User: Which surface of the target, Baseplate, does this 64-residue minibinder have to cover?

Target sequence: MPIPDHLHWQHRVFPGPKADWGAAVVGIADLEQSMRIICLTPKLSVPTEPEKFCNALDYIDRPPAIAIPRISQEIWDALAKWEPRIVVERVEVEAVGFHHFRTPVFWRPREDVIGELLQTDIELREAA

Starting binder: SPNKAIGMQVIPKEDYYLFIFKMPDGKYWAKRIDKEKIKEEQVEEILKILTEEQRKRFLDILNQ

Folding the sequences together gives this model.
Amino acid sequence: MPIPDHLHWQHRVFPGPKADWGAAVVGIADLEQSMRIICLTPKLSVPTEPEKFCNALDYIDRPPAIAIPRISQEIWDALAKWEPRIVVERVEVEAVGFHHFRTPVFWRPREDVIGELLQTDIELREAA
Amino acid sequence: SPNKAIGMQVIPKEDYYLFIFKMPDGKYWAKRIDKEKIKEEQVEEILKILTEEQRKRFLDILNQ
Repeated sequence: MPIPDHLHWQHRVFPGPKADWGAAVVGIADLEQSMRIICLTPKLSVPTEPEKFCNALDYIDRPPAIAIPRISQEIWDALAKWEPRIVVERVEVEAVGFHHFRTPVFWRPREDVIGELLQTDIELREAA
Repeated sequence: SPNKAIGMQVIPKEDYYLFIFKMPDGKYWAKRIDKEKIKEEQVEEILKILTEEQRKRFLDILNQ
């Protein structure tokens, strides 16, 4: 299934009195899934696109003073490059356990200059 | 100050600055400012969380 058109999603987010709120929720969920895929998939996962995705997970075994700047940079750069339908406004990074970081990302759809910031939490930890 | 950063680090890149702020609650906030187009409202938002000394350093970086 193709990812919803950002313009189509924008019309549903700013509805008149009888708009379909269910469709707007689906559009946001698709964007959040894309963000998680981008941030949690290592670079070199697709050999023909070696720069695609994100190496934030490479840094979860480092001390927080080293890990946090690298994670912040990796997440922001990857989202800015590979998910053009969003604008990232802030990334928070918190060490929450052994090899485990919580990264709330604050963002909005690219054409939504009026809307409230959205928050998507990306959990960085070792895969089970 | 109720919500001022207690530390500020800058990572300069070719096209942007990545600022990392250590907040009083122990969390870190990252903000990116594009060198080619610095938006006044983005700068104003950042200034709200900076001490006076941090503001001077921040503005010096943006004006270089």

Expert: The site pairs a helical face, running from target I68 to A80, with a neighbouring strand, E89 to E94, and nearby R102. It offers nonpolar side chains, several charges and a stretch of strand backbone. The starting binder has no reliably predicted position on the target. All structures and outcomes here are computed, not measured in a lab.

User: The first round makes the binder replacement W29->D. Does predicted binding go up, go down or stay flat?

Expert: Down. A large aromatic side chain on the binder's third strand becomes a short acid. Neither version docks convincingly, so contacts cannot explain the drop. The starting design remains the current lead.

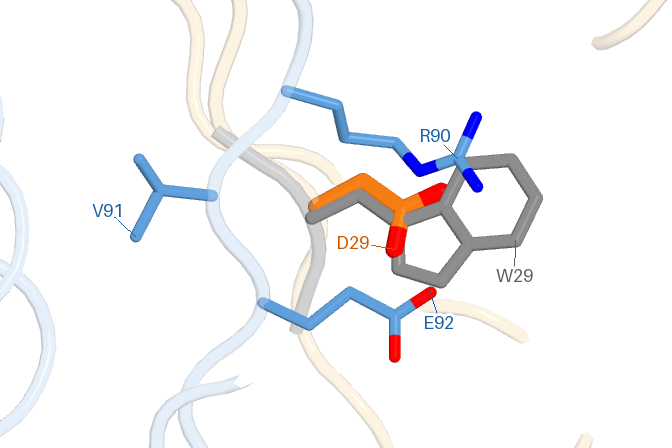
Binder W29->D with target R90, V91 and E92, showing the old side chain in gray, the new one in orange and target residues in blue. Dashes in these pictures mark polar contacts in a single prediction; a bond that most other predictions lack is treated as absent in the text.

User: What is the impact of Y28->E on binding strength?

Expert: Predicted strength decreases. This puts an acid in place of the adjacent aromatic residue on the same strand. The binder still lacks a dependable pose, and the replacement is dropped.

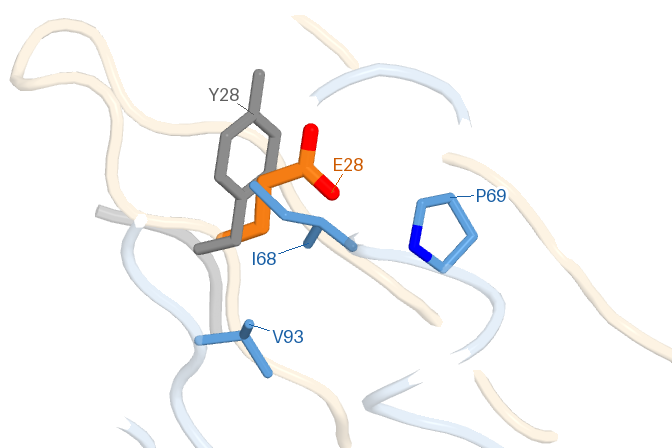
Binder Y28->E with target I68, P69 and V93.

User: Is the variant with K27->R, Y28->M and R32->L predicted to bind more strongly?

Expert: No, it is predicted to bind more weakly. The third strand loses a ring and a positive charge, but with no settled interface and simultaneous replacements, the cause is unclear. None is kept.

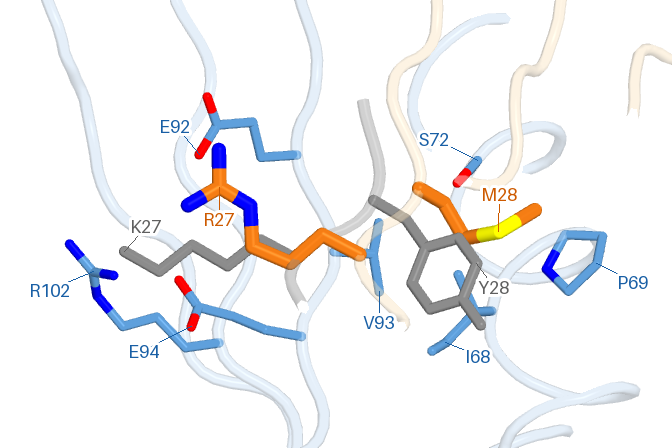
Binder K27->R and Y28->M with target I68, P69, S72, E92, V93, E94 and R102.

User: Would Y28->H be preferred over the current lead for engaging the target?

Expert: Yes, it is modelled to bind better and becomes the current lead. A credible pose now appears, in which binder H28 rests against target I68 and its backbone hydrogen-bonds to that of target V93. The binder's third strand thus pairs with the target strand. Histidine's smaller ring may fit beside I68 more easily than tyrosine's, although the glutamate result suggests that shrinking the side chain is not enough.

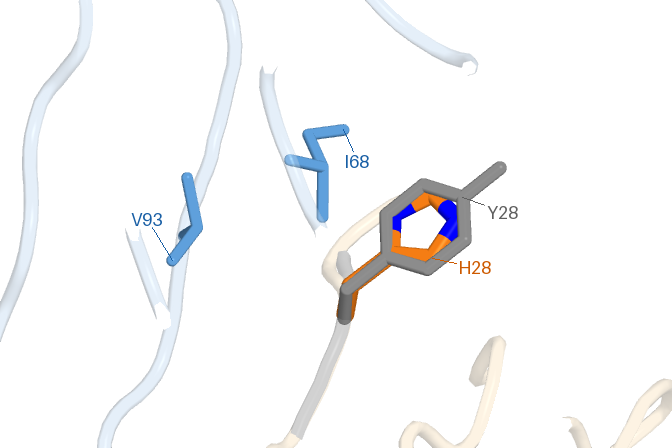
Binder Y28->H with target I68 and V93.

User: Does K31->R weaken the interaction?

Expert: Yes, the predicted interaction weakens sharply. Binder K31, on the third strand, lies against target R90 despite their shared positive charge. With arginine, the binder can no longer be placed reliably. The bulkier charged group may be hard to accommodate in this version of the binder, so lysine stays.

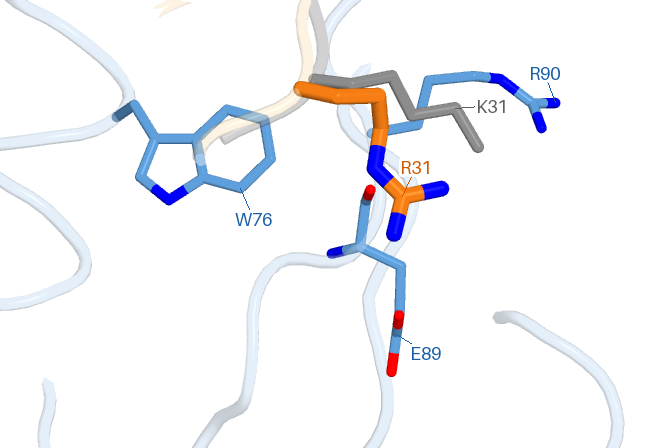
Binder K31->R with target W76, E89 and R90.

User: Up, down or flat: how do I20->S and K31->F together affect binding?

Expert: Flat, by prediction. Binder I20, on the second strand, grazes target I68 and S72, while serine brushes only I68. Binder F31 keeps the packing against target R90 without the like charge, and binder Y16 gains contact with target D77. Gains and losses may cancel, and the current lead is unchanged.

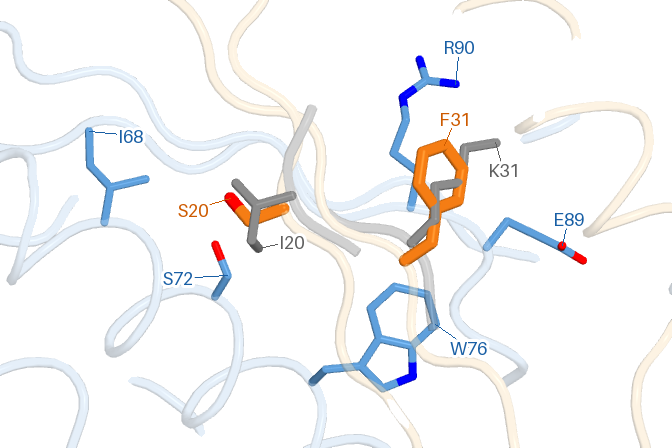
Binder K31->F and I20->S with target I68, S72, W76, E89 and R90.

User: What does W29->E do to binding strength?

Expert: Computed strength falls steeply. Binder W29 lies across target R90 and E92 and hydrogen-bonds to E92, whereas the glutamate variant has no trustworthy pose. Losing the broad ring and bringing an acid near E92 may be more than this particular lead can absorb. The replacement is discarded.

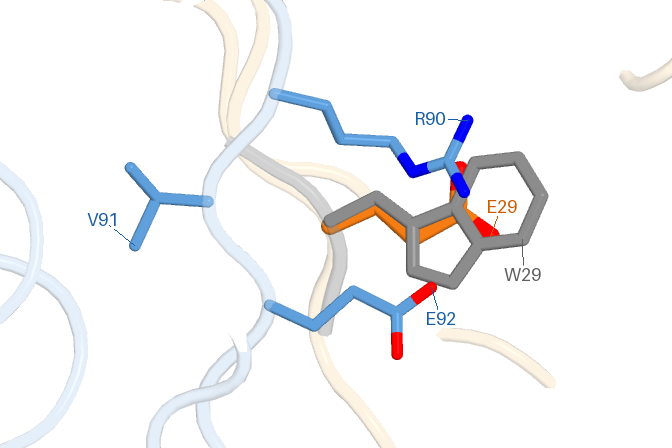
Binder W29->E with target R90, V91 and E92.

User: Is the variant combining I11->L, W29->E and A30->S predicted to bind more strongly?

Expert: Yes, it is, and all three replacements carry forward. Binder A30 packs against target V91 and pairs with its backbone. Serine keeps the pairing and adds hydrogen bonds to target W76 and the V91 backbone, which its small hydroxyl-bearing side chain is suited to make. Binder L11, on the first strand, touches target P69 as isoleucine does, and binder L18 gains packing on W76.

Binder E29 still contacts target R90, but gives up tryptophan's packing and hydrogen bond with target E92 and sets a like charge beside it. The new contacts plausibly compensate for a replacement that does badly alone, though no single change can be credited.

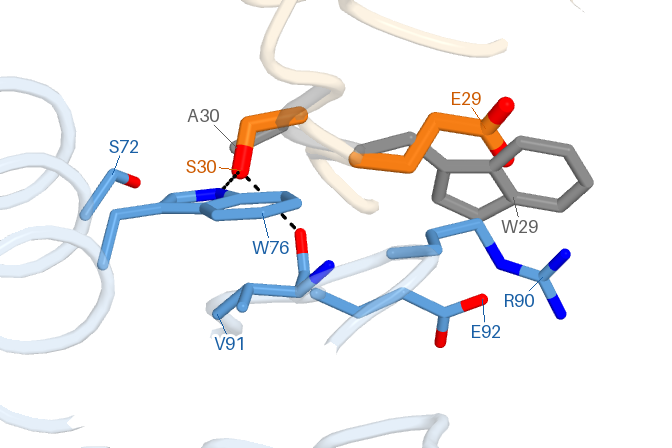
Binder A30->S and W29->E with target S72, W76, R90, V91 and E92.

User: Would a variant with H28->Y, E29->W and S30->G be preferred over the current lead?

Expert: No, the current lead is predicted to bind far better and stays. These binder positions normally engage target I68, W76, R90, V91 and V93, and the variant has no convincing pose at all. Tyrosine returns to a position where it goes with uncertain docking, while glycine removes the hydroxyl and tends to loosen strands. Either could contribute.

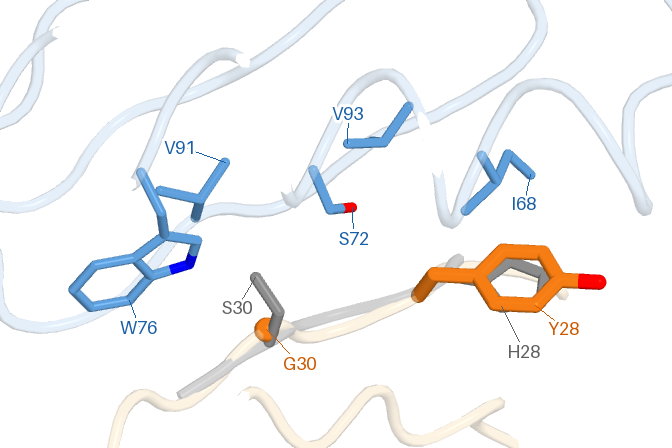
Binder H28->Y and S30->G, laid onto the earlier design's pose, with target I68, S72, W76, V91 and V93.

User: Do I6->L and K31->R weaken the interaction?

Expert: No, the modelled interaction tightens, and both join the current lead. Binder position 6, on the first strand, makes no lasting target contact with either side chain. Binder R31 stays near the like charge of target R90, here without lysine's packing. These contacts do not explain the gain. Since the same arginine does badly in the fifth round, its effect seems to depend on the rest of the binder.

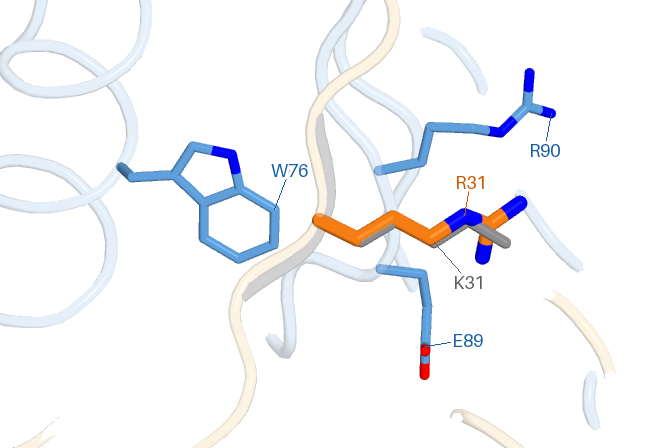
Binder K31->R with target W76, E89 and R90.

User: Does K13->E send binding up, send it down or leave it flat?

Expert: Up, in the prediction, making this the current lead. Binder K13, in a loop, simply rests against target Q73, whereas glutamate hydrogen-bonds to it. A carboxylate is a good acceptor for glutamine's amide. Binder L11 also gains packing on Q73 and binder Y16 a hydrogen bond to it, suggesting that this region settles more closely onto the helix.

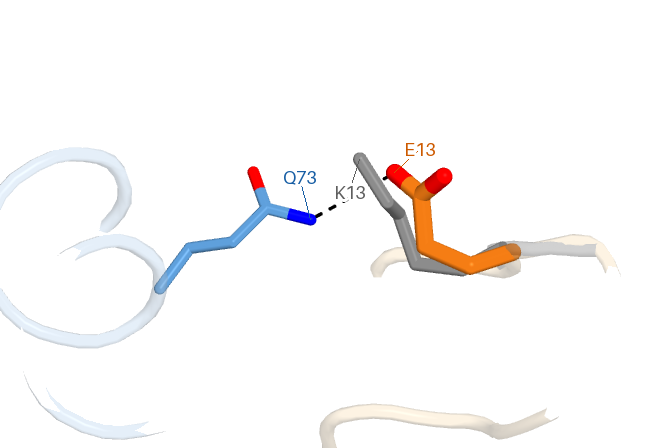
Binder K13->E with target Q73.

User: How does R31->N change binding strength?

Expert: It is expected to decrease. In the current lead, binder R31 does pack against target R90, while the shorter asparagine only skims target W76, E89 and R90. Removing the like charge and gaining contact between binder Y16 and target D77 apparently fail to make up for the lost reach. Arginine stays.

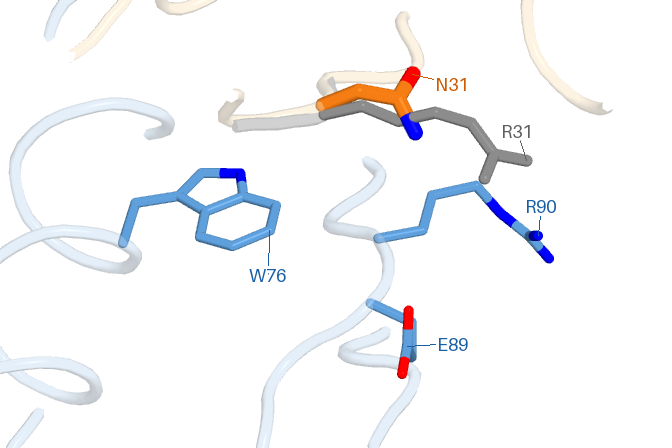
Binder R31->N with target W76, E89 and R90.

User: Is the variant with Q9->F, E29->L and R32->K predicted to bind more strongly?

Expert: No, predicted binding is much weaker, and the set is dropped. In the current lead, binder Q9 on the first strand touches target P69, binder E29 touches target R90, and binder R32 lies on target W76 while forming a salt bridge with target D77. The variant's placement is uncertain. Lysine keeps the charge but lacks arginine's flat end group, which may matter beside W76, though this round cannot separate the replacements.

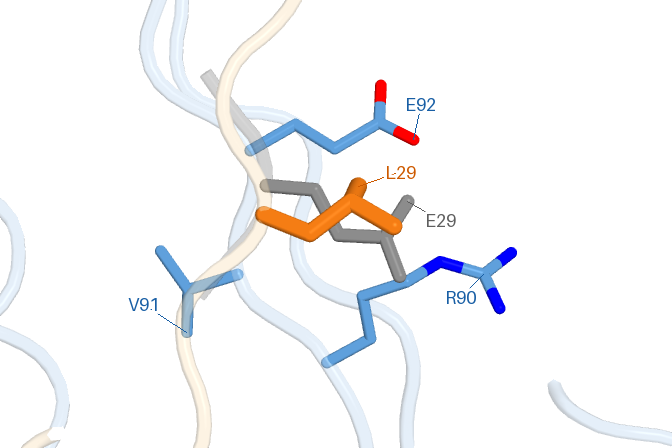
Binder E29->L with target R90, V91 and E92.

User: Would R31->P be preferred over the current lead?

Expert: No, the current lead is computed to bind far better and is retained. Arginine lies against target R90, but with proline no reliable pose remains. Proline lacks a backbone NH and restricts the chain's shape, so it probably distorts the strand right beside binder S30, which pairs with target V91.

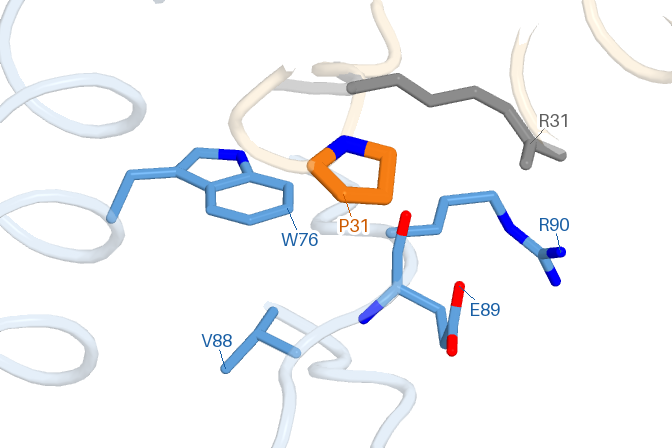
Binder R31->P, laid onto the earlier design's pose, with target W76, V88, E89 and R90.

User: Do E13->G, H28->I and E29->W weaken the interaction?

Expert: Yes, they are predicted to weaken it, and none is kept. Binder G13 loses the hydrogen bond to target Q73. Binder I28 preserves histidine's contacts with target I68 and V93, and binder W29 packs against target E92 as well as R90. Binder R31 gains a hydrogen bond to the backbone of target E89, while binder K27 loses contact with target E94. Several like-charge pairings also disappear, so the lost contacts may outweigh that relief.

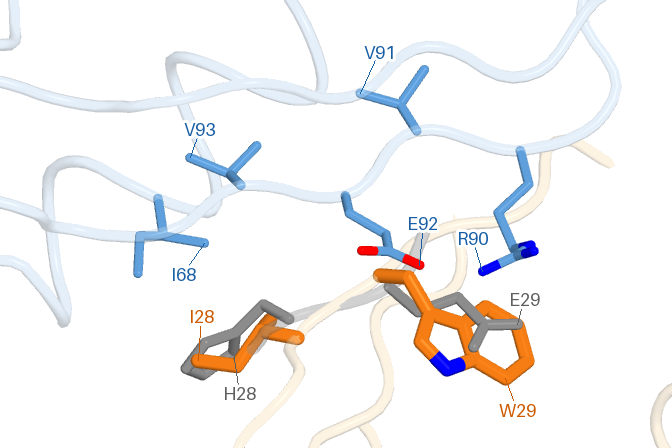
Binder H28->I and E29->W with target I68, R90, V91, E92 and V93.

User: Up, down or flat: what does E29->K do to binding?

Expert: Far down, by prediction, so glutamate stays. Lysine contacts both target R90 and E92 and removes the acid next to E92, so the contacts do not account for the loss. One possibility is that another positive charge is unwelcome so near R90.

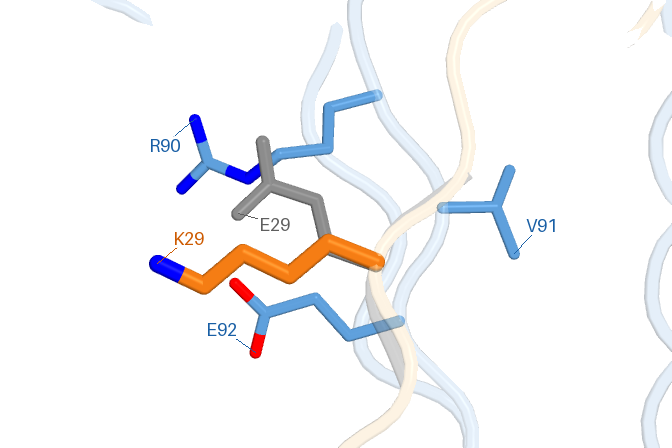
Binder E29->K with target R90, V91 and E92.

User: Which design is best overall, and what does this target want from a binder?

Expert: The best is the lead from the eleventh round, carrying I6->L, I11->L, K13->E, Y28->H, W29->E, A30->S and K31->R. It is predicted to bind far better than the start, with a confidently modelled interface.

Final binder: SPNKALGMQVLPEEDYYLFIFKMPDGKHESRRIDKEKIKEEQVEEILKILTEEQRKRFLDILNQ

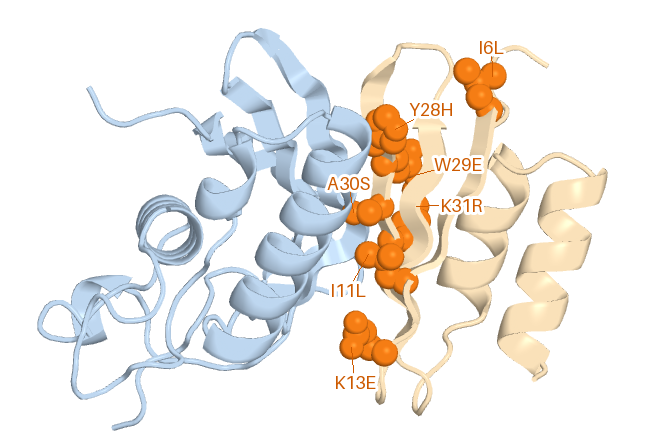
The whole final complex, with the target pale blue, the binder pale orange and side chains that differ from the start as orange spheres.

The predictions favor a binder strand that pairs with the target's backbone, through binder H28 at target V93 and binder S30 at target V91. Histidine is the best-supported choice beside target I68, and serine offers a small hydroxyl that reaches target W76. Binder R32 joins W76 packing to a salt bridge with target D77, though neither it nor S30 is tested alone.

Along the target helix, the favored design sets binder Q9, L11 and I20 against target P69 and nonpolar binder L18 against target S72, Q73 and W76. An acceptor at binder position 13 suits Q73, and binder Y16 hydrogen-bonds to both Q73 and D77.

Beside target R90, the predictions favor binder E29 and R31, but only in company, since each does badly when first introduced alone. They argue against lysine at binder position 29, proline or asparagine at 31, and tyrosine or glutamate at 28. They also caution against assuming that removing a like-charge pairing will help, because the side chain involved may be supplying useful packing.